Mutating a minibinder against DNA polymerase III subunit beta

The target is bacterial DNA polymerase III subunit beta, the sliding clamp that holds the replicating polymerase on DNA. The sequence used here may represent only one domain.

Target sequence: MGLIIESTENKKILITGTDIELQTLYGRVEFAARANGKTLEIALSTFASLEAFEAKASVITTSVPMGNLNVELEAGQAQDLDNSLMYMKAALEQEGYSVIIEE

Starting minibinder, 88 residues: GPRALSLEEALAEIRRRMPPDIAAEAEALLRRVVEANGETPYAALRRDPDAGEHVVRYREVSEEEAEAGPEAPDPSGPMVNLYVRPNQ

The site centres on a target strand running from R28 to R34 and the loop after it, including A35 and N36. Close by are the target's M1 and its stretch from Q79 to D82. In the starting model, the binder's second strand pairs with the target strand through backbone hydrogen bonds, while its second helix lies across the target's F31, A33 and A35.

All structures and outcomes below are computed predictions, with no experimental measurement behind them. Each mutant is built from and compared with the best design so far, called the current lead. Mutations always refer to the binder.

1. The first mutant combines E25→Q, E53→M, Y58→N and E60→K. In the starting design, E25 touches the target's A35, and E53 forms a salt bridge with target R34 and hydrogen bonds to target A35 and N36. Y58 rests against the target's F31 and L81, and E60 pairs with target R28. The modelled interface deteriorates. The mutant has no reliable placement, so its contacts cannot be read. Losing an aromatic ring and the acidic partners of the target's arginines could each contribute, and K60 would put a positive charge near target R28.

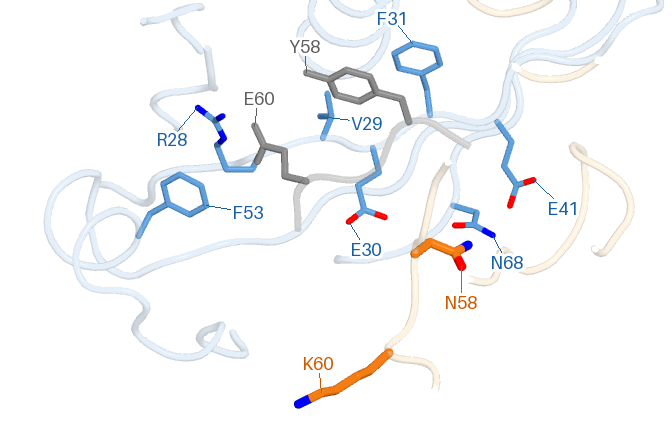
Y58→N and E60→K overlaid on the starting pose near target R28, E30 and F31, with old side chains in gray, new ones in orange and target residues in blue. Only one of the repeated predictions is pictured each time, with dashes for its possible hydrogen bonds; only those that persist from model to model count as bonds in the text.

2. Next come E25→P and L29→Y, both in the second helix. E25 meets target A35, while L29 lies against the target's A33, R34 and A35. With this pair the modelled interface deteriorates, and the docking becomes uncertain. Proline lacks the backbone NH that a helix uses for hydrogen bonding, and tyrosine may be too bulky for the leucine's place. Either could be responsible.

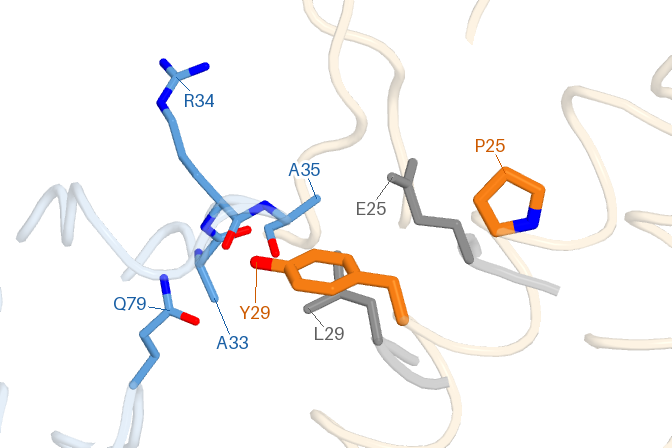
L29→Y and E25→P, with target A33, R34, A35 and Q79.

3. This mutant carries V33→M, N37→M, E53→W and E60→G. Binder V33 and N37 both touch target F31, and N37 also hydrogen-bonds to the backbone of target L81. E53 and E60 pair with the target's R34 and R28, respectively. The modelled interface deteriorates, leaving no dependable binding geometry. The new side chains cannot supply the old salt bridges or the asparagine's hydrogen bond, and glycine tends to destabilize strands, but the individual effects cannot be separated.

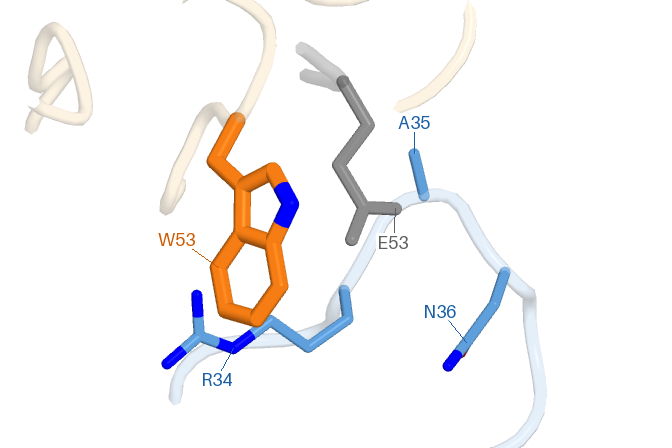
E53→W beside target R34, A35 and N36.

4. N37→F is tested alone, replacing the small amide that sits against target F31 and hydrogen-bonds to the target's L81 backbone. The result is a deterioration of the modelled interface, with no trustworthy pose. Phenylalanine might look like a natural partner for target F31, but it is much larger than asparagine and has no polar group. The likely reading is that this spot suits a compact polar residue.

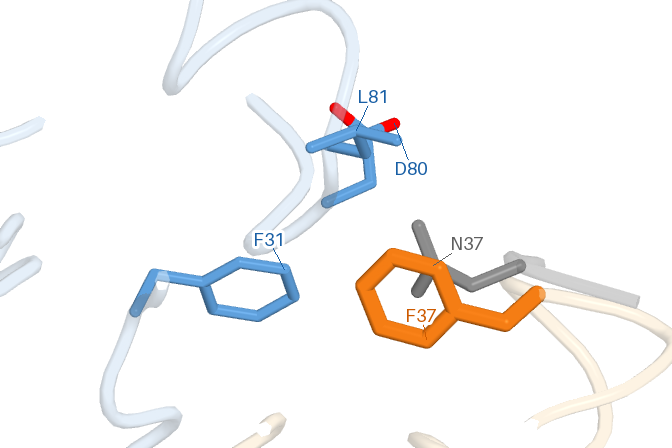
N37→F among target F31, D80 and L81.

5. A23→L changes a residue of the second helix that has no consistent contact with the target. Here the modelled interface deteriorates, and the binder cannot be placed with confidence. The contacts do not explain this, though an effect on the binder's own fold is possible.

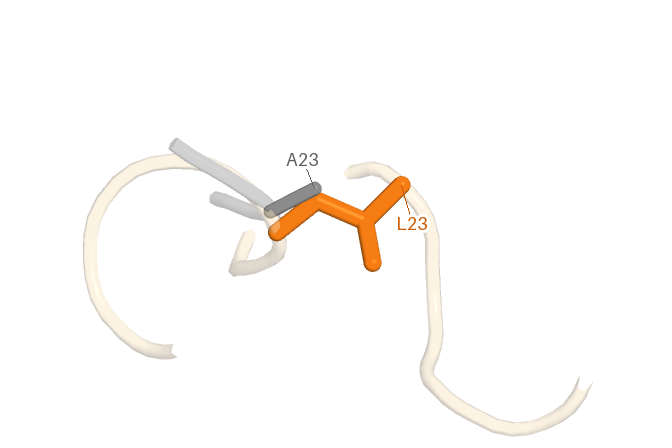
A23→L, with no target residue near enough to be drawn.

6. Y58→E replaces the ring that lies against the target's F31 and L81, at a position whose backbone also pairs with target F31. The modelled interface deteriorates, and no convincing complex emerges. Glutamate could in principle keep the backbone pairing, so the side chain is the probable cause: it brings a charge to a hydrophobic patch that an aromatic ring had covered.

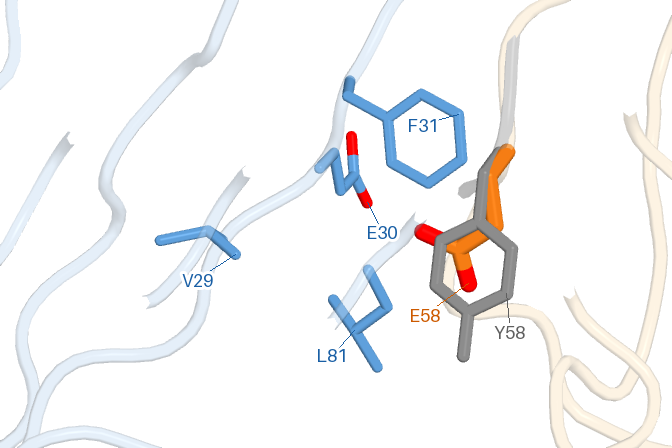
Y58→E near target V29, E30, F31 and L81.

7. V55→M and E60→Y both alter the second strand. V55 contacts the target's A32 and R34, and E60 makes the salt bridge to target R28. Together they cause the modelled interface to deteriorate, with the pose left unresolved. Methionine gives up the beta branching that favors a strand, and tyrosine gives up the charge pair. Either loss may matter.

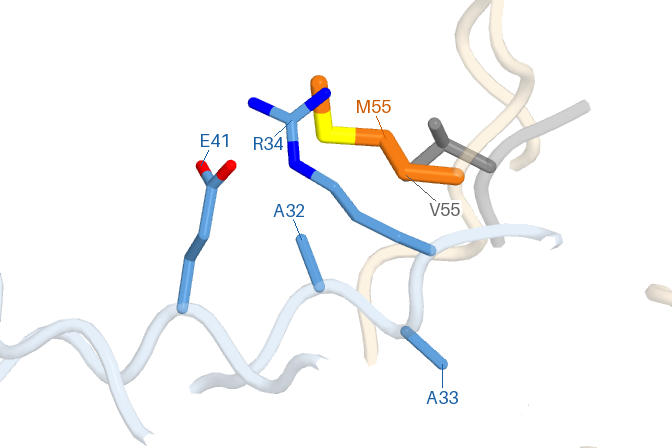
V55→M with target A32, A33, R34 and E41.

8. The next set is E39→R, A51→E, H54→V and V56→A. Of the loop residues, E39 has no regular target contact and A51 only grazes target R34. H54 and V56 pair through their backbones with target A35 and A33, respectively. The modelled interface improves, and this mutant becomes the current lead. R39 now forms a salt bridge with target D82, while E51 makes no lasting contact. V54 and A56 keep the strand pairing, and binder E60 gains a hydrogen bond to the backbone of target M1. Replacing an acid with a base near target D82 is an appealing explanation, but none of these mutations is tested alone.

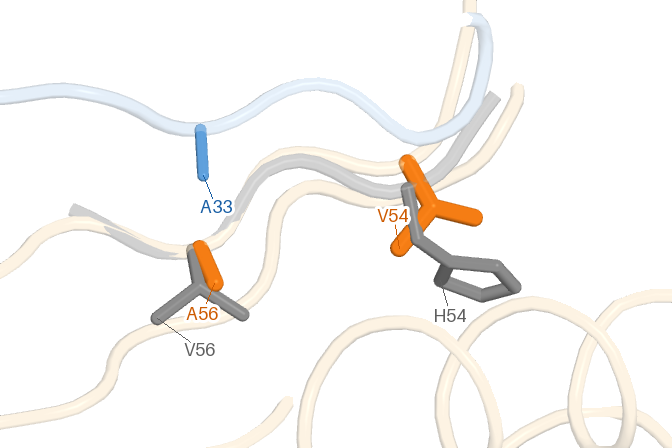
H54→V and V56→A, with target A33.

9. On this lead, L29→Y is paired with V55→I. L29 lies against target A33, R34 and A35, and V55 is the strand residue beside target R34. The modelled interface deteriorates sharply, and the model settles on no clear pose. Isoleucine adds only one carbon to valine, so suspicion falls more on the tyrosine, which also appears in mutant 2 and may crowd the target strand. This pair alone cannot establish that.

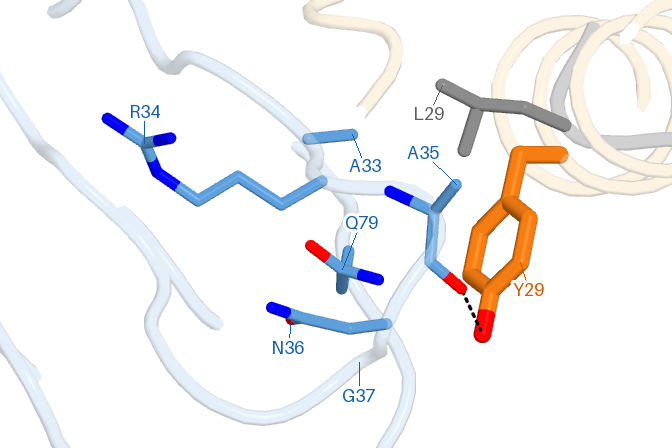
L29→Y near target A33, R34, A35, N36 and Q79.

10. R57→H changes a residue that, in the current lead, only brushes the target's F31, A32 and E41. The modelled interface is essentially unchanged, so the lead keeps its arginine. H57 sits against target E30 and hydrogen-bonds to it. The shorter side chain finds a polar partner, but that apparently offers no net advantage here.

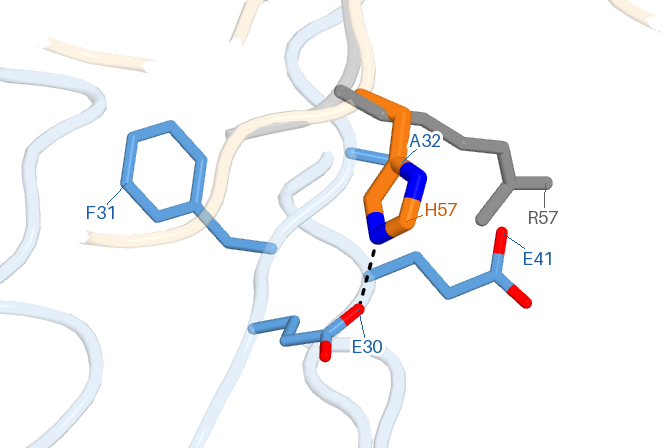
R57→H with target E30, F31, A32 and E41.

11. This mutant brings together N37→Y, E53→N, A56→T and E60→I. N37 touches target F31 and D80 and bonds to the target's L81 backbone. E53 lies along target R34 and hydrogen-bonds to target A35 and N36, while A56 pairs with target A33. E60 reaches the target's M1, R28 and L81. A large deterioration of the modelled interface follows, and no credible pose remains. The ring at position 37 recalls mutant 4, and both glutamates are lost as well, so there are several plausible causes.

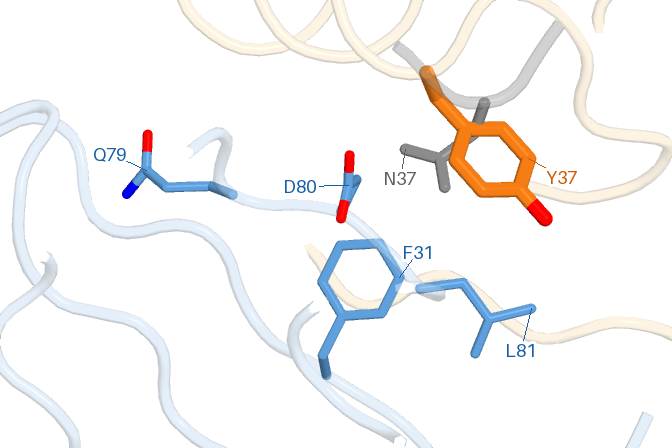
N37→Y among target F31, Q79, D80 and L81.

12. The mutations here are L29→K, R39→N, A56→L and R59→F. L29 covers target A33 through A35, R39 pairs with target D82, A56 makes backbone bonds with target A33, and R59 leans on target E30. The modelled interface deteriorates markedly, with no reliable docking to inspect. Lysine puts a charge into a largely nonpolar contact, and both arginines are removed from beside target acids. Leucine at 56 may also be too large, though the blame cannot be divided.

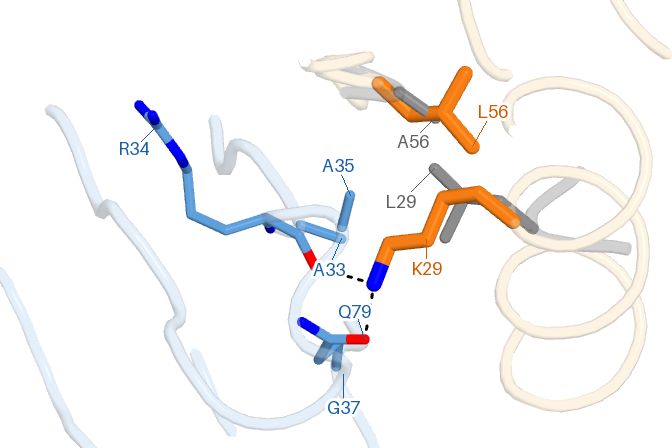
L29→K and A56→L, with target A33, R34, A35, G37 and Q79.

13. Y58→F removes just the hydroxyl from the ring that contacts target F31 and L81. The modelled interface improves, making this the current lead. F58 keeps the backbone pairing and ring contact with target F31, and now touches target A33 in place of L81. Elsewhere, binder T40 meets target F31 and L81, binder R57 forms a salt bridge with target E30, and binder N37 loses its bond to the target's L81 backbone. Set beside Y58→E, this suggests that the ring is what counts, and that dropping the hydroxyl lets the neighbourhood settle differently in this background.

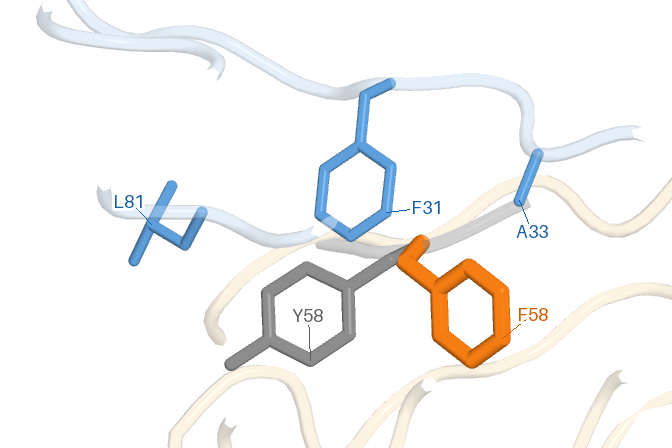
Y58→F with target F31, A33 and L81.

14. P41→A is now combined with R57→H. Binder P41, in the first strand, has no persistent target contact, while R57 forms salt bridges with the target's E30 and E41. With both changes the modelled interface improves, and the mutant takes over as the current lead. A41 stays clear of the target, and H57 again touches and hydrogen-bonds to target E30. Binder N37 regains its bond to target L81, R59 gains a salt bridge to target E30, and T40 loses its recent contacts. Since R57→H alone made little difference earlier, relieving a proline in a strand may be the help. The background has also changed, however, so the credit is uncertain.

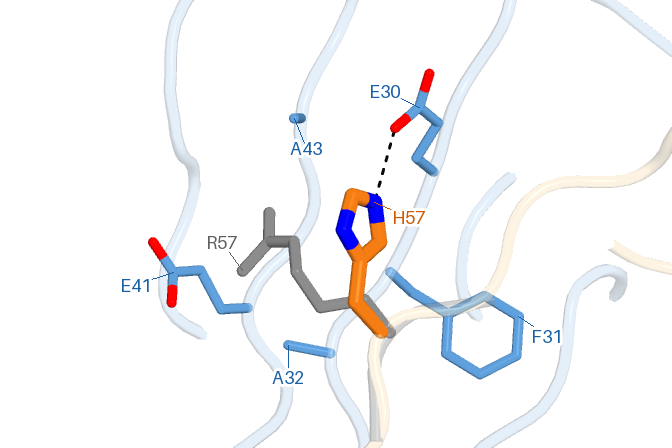
R57→H near the target's E30, F31, A32, E41 and A43.

15. A43→M comes with F58→Y, which restores the original tyrosine. Binder A43 makes no stable contact with the target, and F58 engages target F31 through both backbone and ring. The modelled interface improves, and both mutations pass into the current lead. Y58 keeps the same contacts with target F31, M43 makes none of its own, and binder R59 loses its salt bridge to target E30. These contacts do not account for the gain. Methionine might fill out the binder's own structure, and either aromatic residue appears workable at 58.

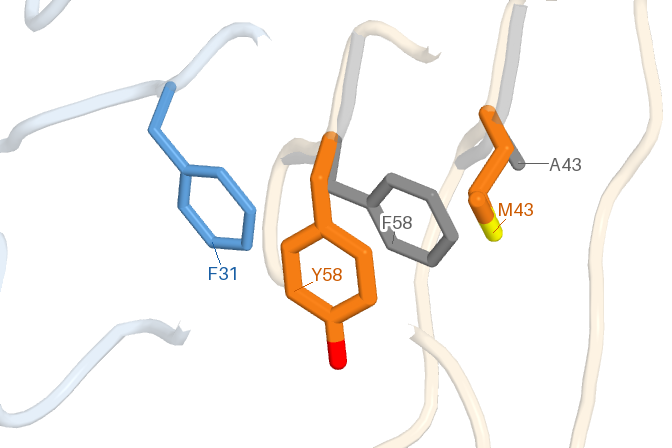
F58→Y and A43→M, with target F31.

16. This mutant has L29→R, V33→I, R59→Y and E60→P. L29 rests on target A33 through A35, V33 on target F31 and R59 on target E30. E60 contacts the target's M1, R28 and L81. The modelled interface deteriorates severely, and the binder's position becomes uncertain. Arginine at 29 would bring a bulky positive group near target R34, while proline at 60 removes a salt bridge and could distort the strand. Both are plausible causes, but neither is isolated.

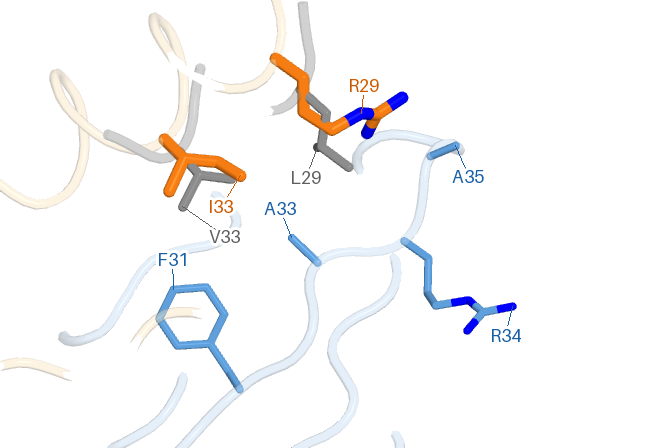
L29→R and V33→I, with target F31, A33, R34 and A35.

17. V55→I is tested alone, at the valine that touches target R34. The modelled interface holds about steady, and the current lead keeps valine. I55 makes the same contact, so there seems to be room for a slightly larger beta-branched residue. This strengthens the case against L29→Y in mutant 9, although that mutant came from an earlier lead.

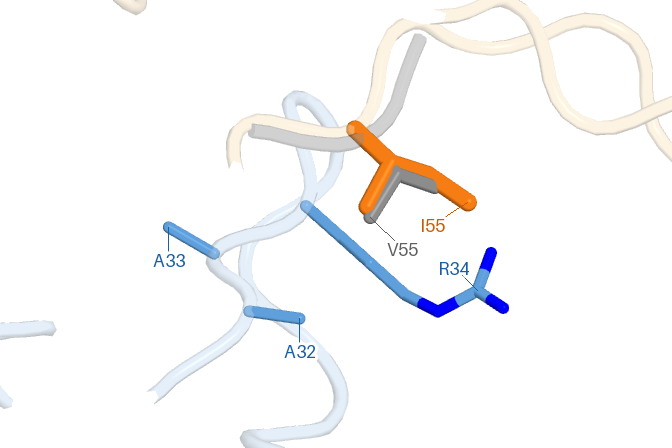
V55→I beside target A32, A33 and R34.

The best design overall is mutant 15, whose modelled interface is confidently predicted and far better than the starting one. It carries E39→R, P41→A, A43→M, A51→E, H54→V, V56→A and R57→H, with tyrosine back at 58.

Final sequence: GPRALSLEEALAEIRRRMPPDIAAEAEALLRRVVEANGRTAYMALRRDPDEGEVVAHYREVSEEEAEAGPEAPDPSGPMVNLYVRPNQ

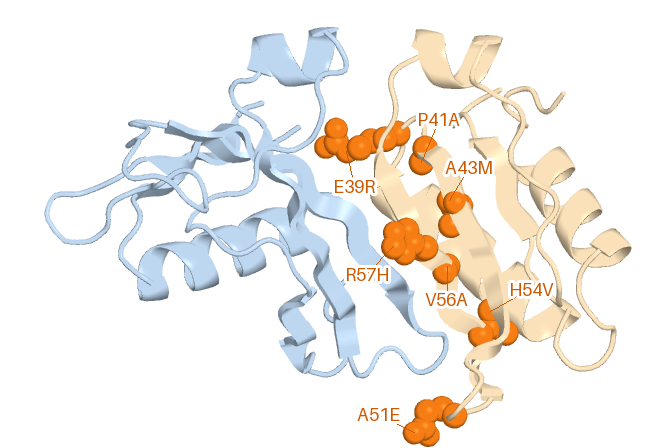
The whole final complex, with the target in pale blue, the binder in pale orange and side chains that differ from the start as orange spheres.

For this target, the predictions favor a binder strand that pairs with target F31, A33 and A35 through binder positions 58, 56 and 54. Valine at 54 and alanine at 56 are compatible with that pairing, and valine or isoleucine suits 55. Position 58 calls for an aromatic ring against target F31. On the helix, the favored residues are a nonpolar leucine at 29, valine at 33, and a compact asparagine at 37 that can reach the target's L81 backbone.

Around this core, the best model matches charges: binder D48 and E53 face target R34, binder E60 faces target R28, and binder R39 faces target D82. Histidine or arginine at 57 can engage target E30. The predictions argue against a large ring at 37, an acid at 58 and leucine at 23. With less certainty, because these changes always come in combination, they also disfavor bulky or charged residues at 29, loss of the glutamates at 53 and 60, and proline within the contacting helix or strand.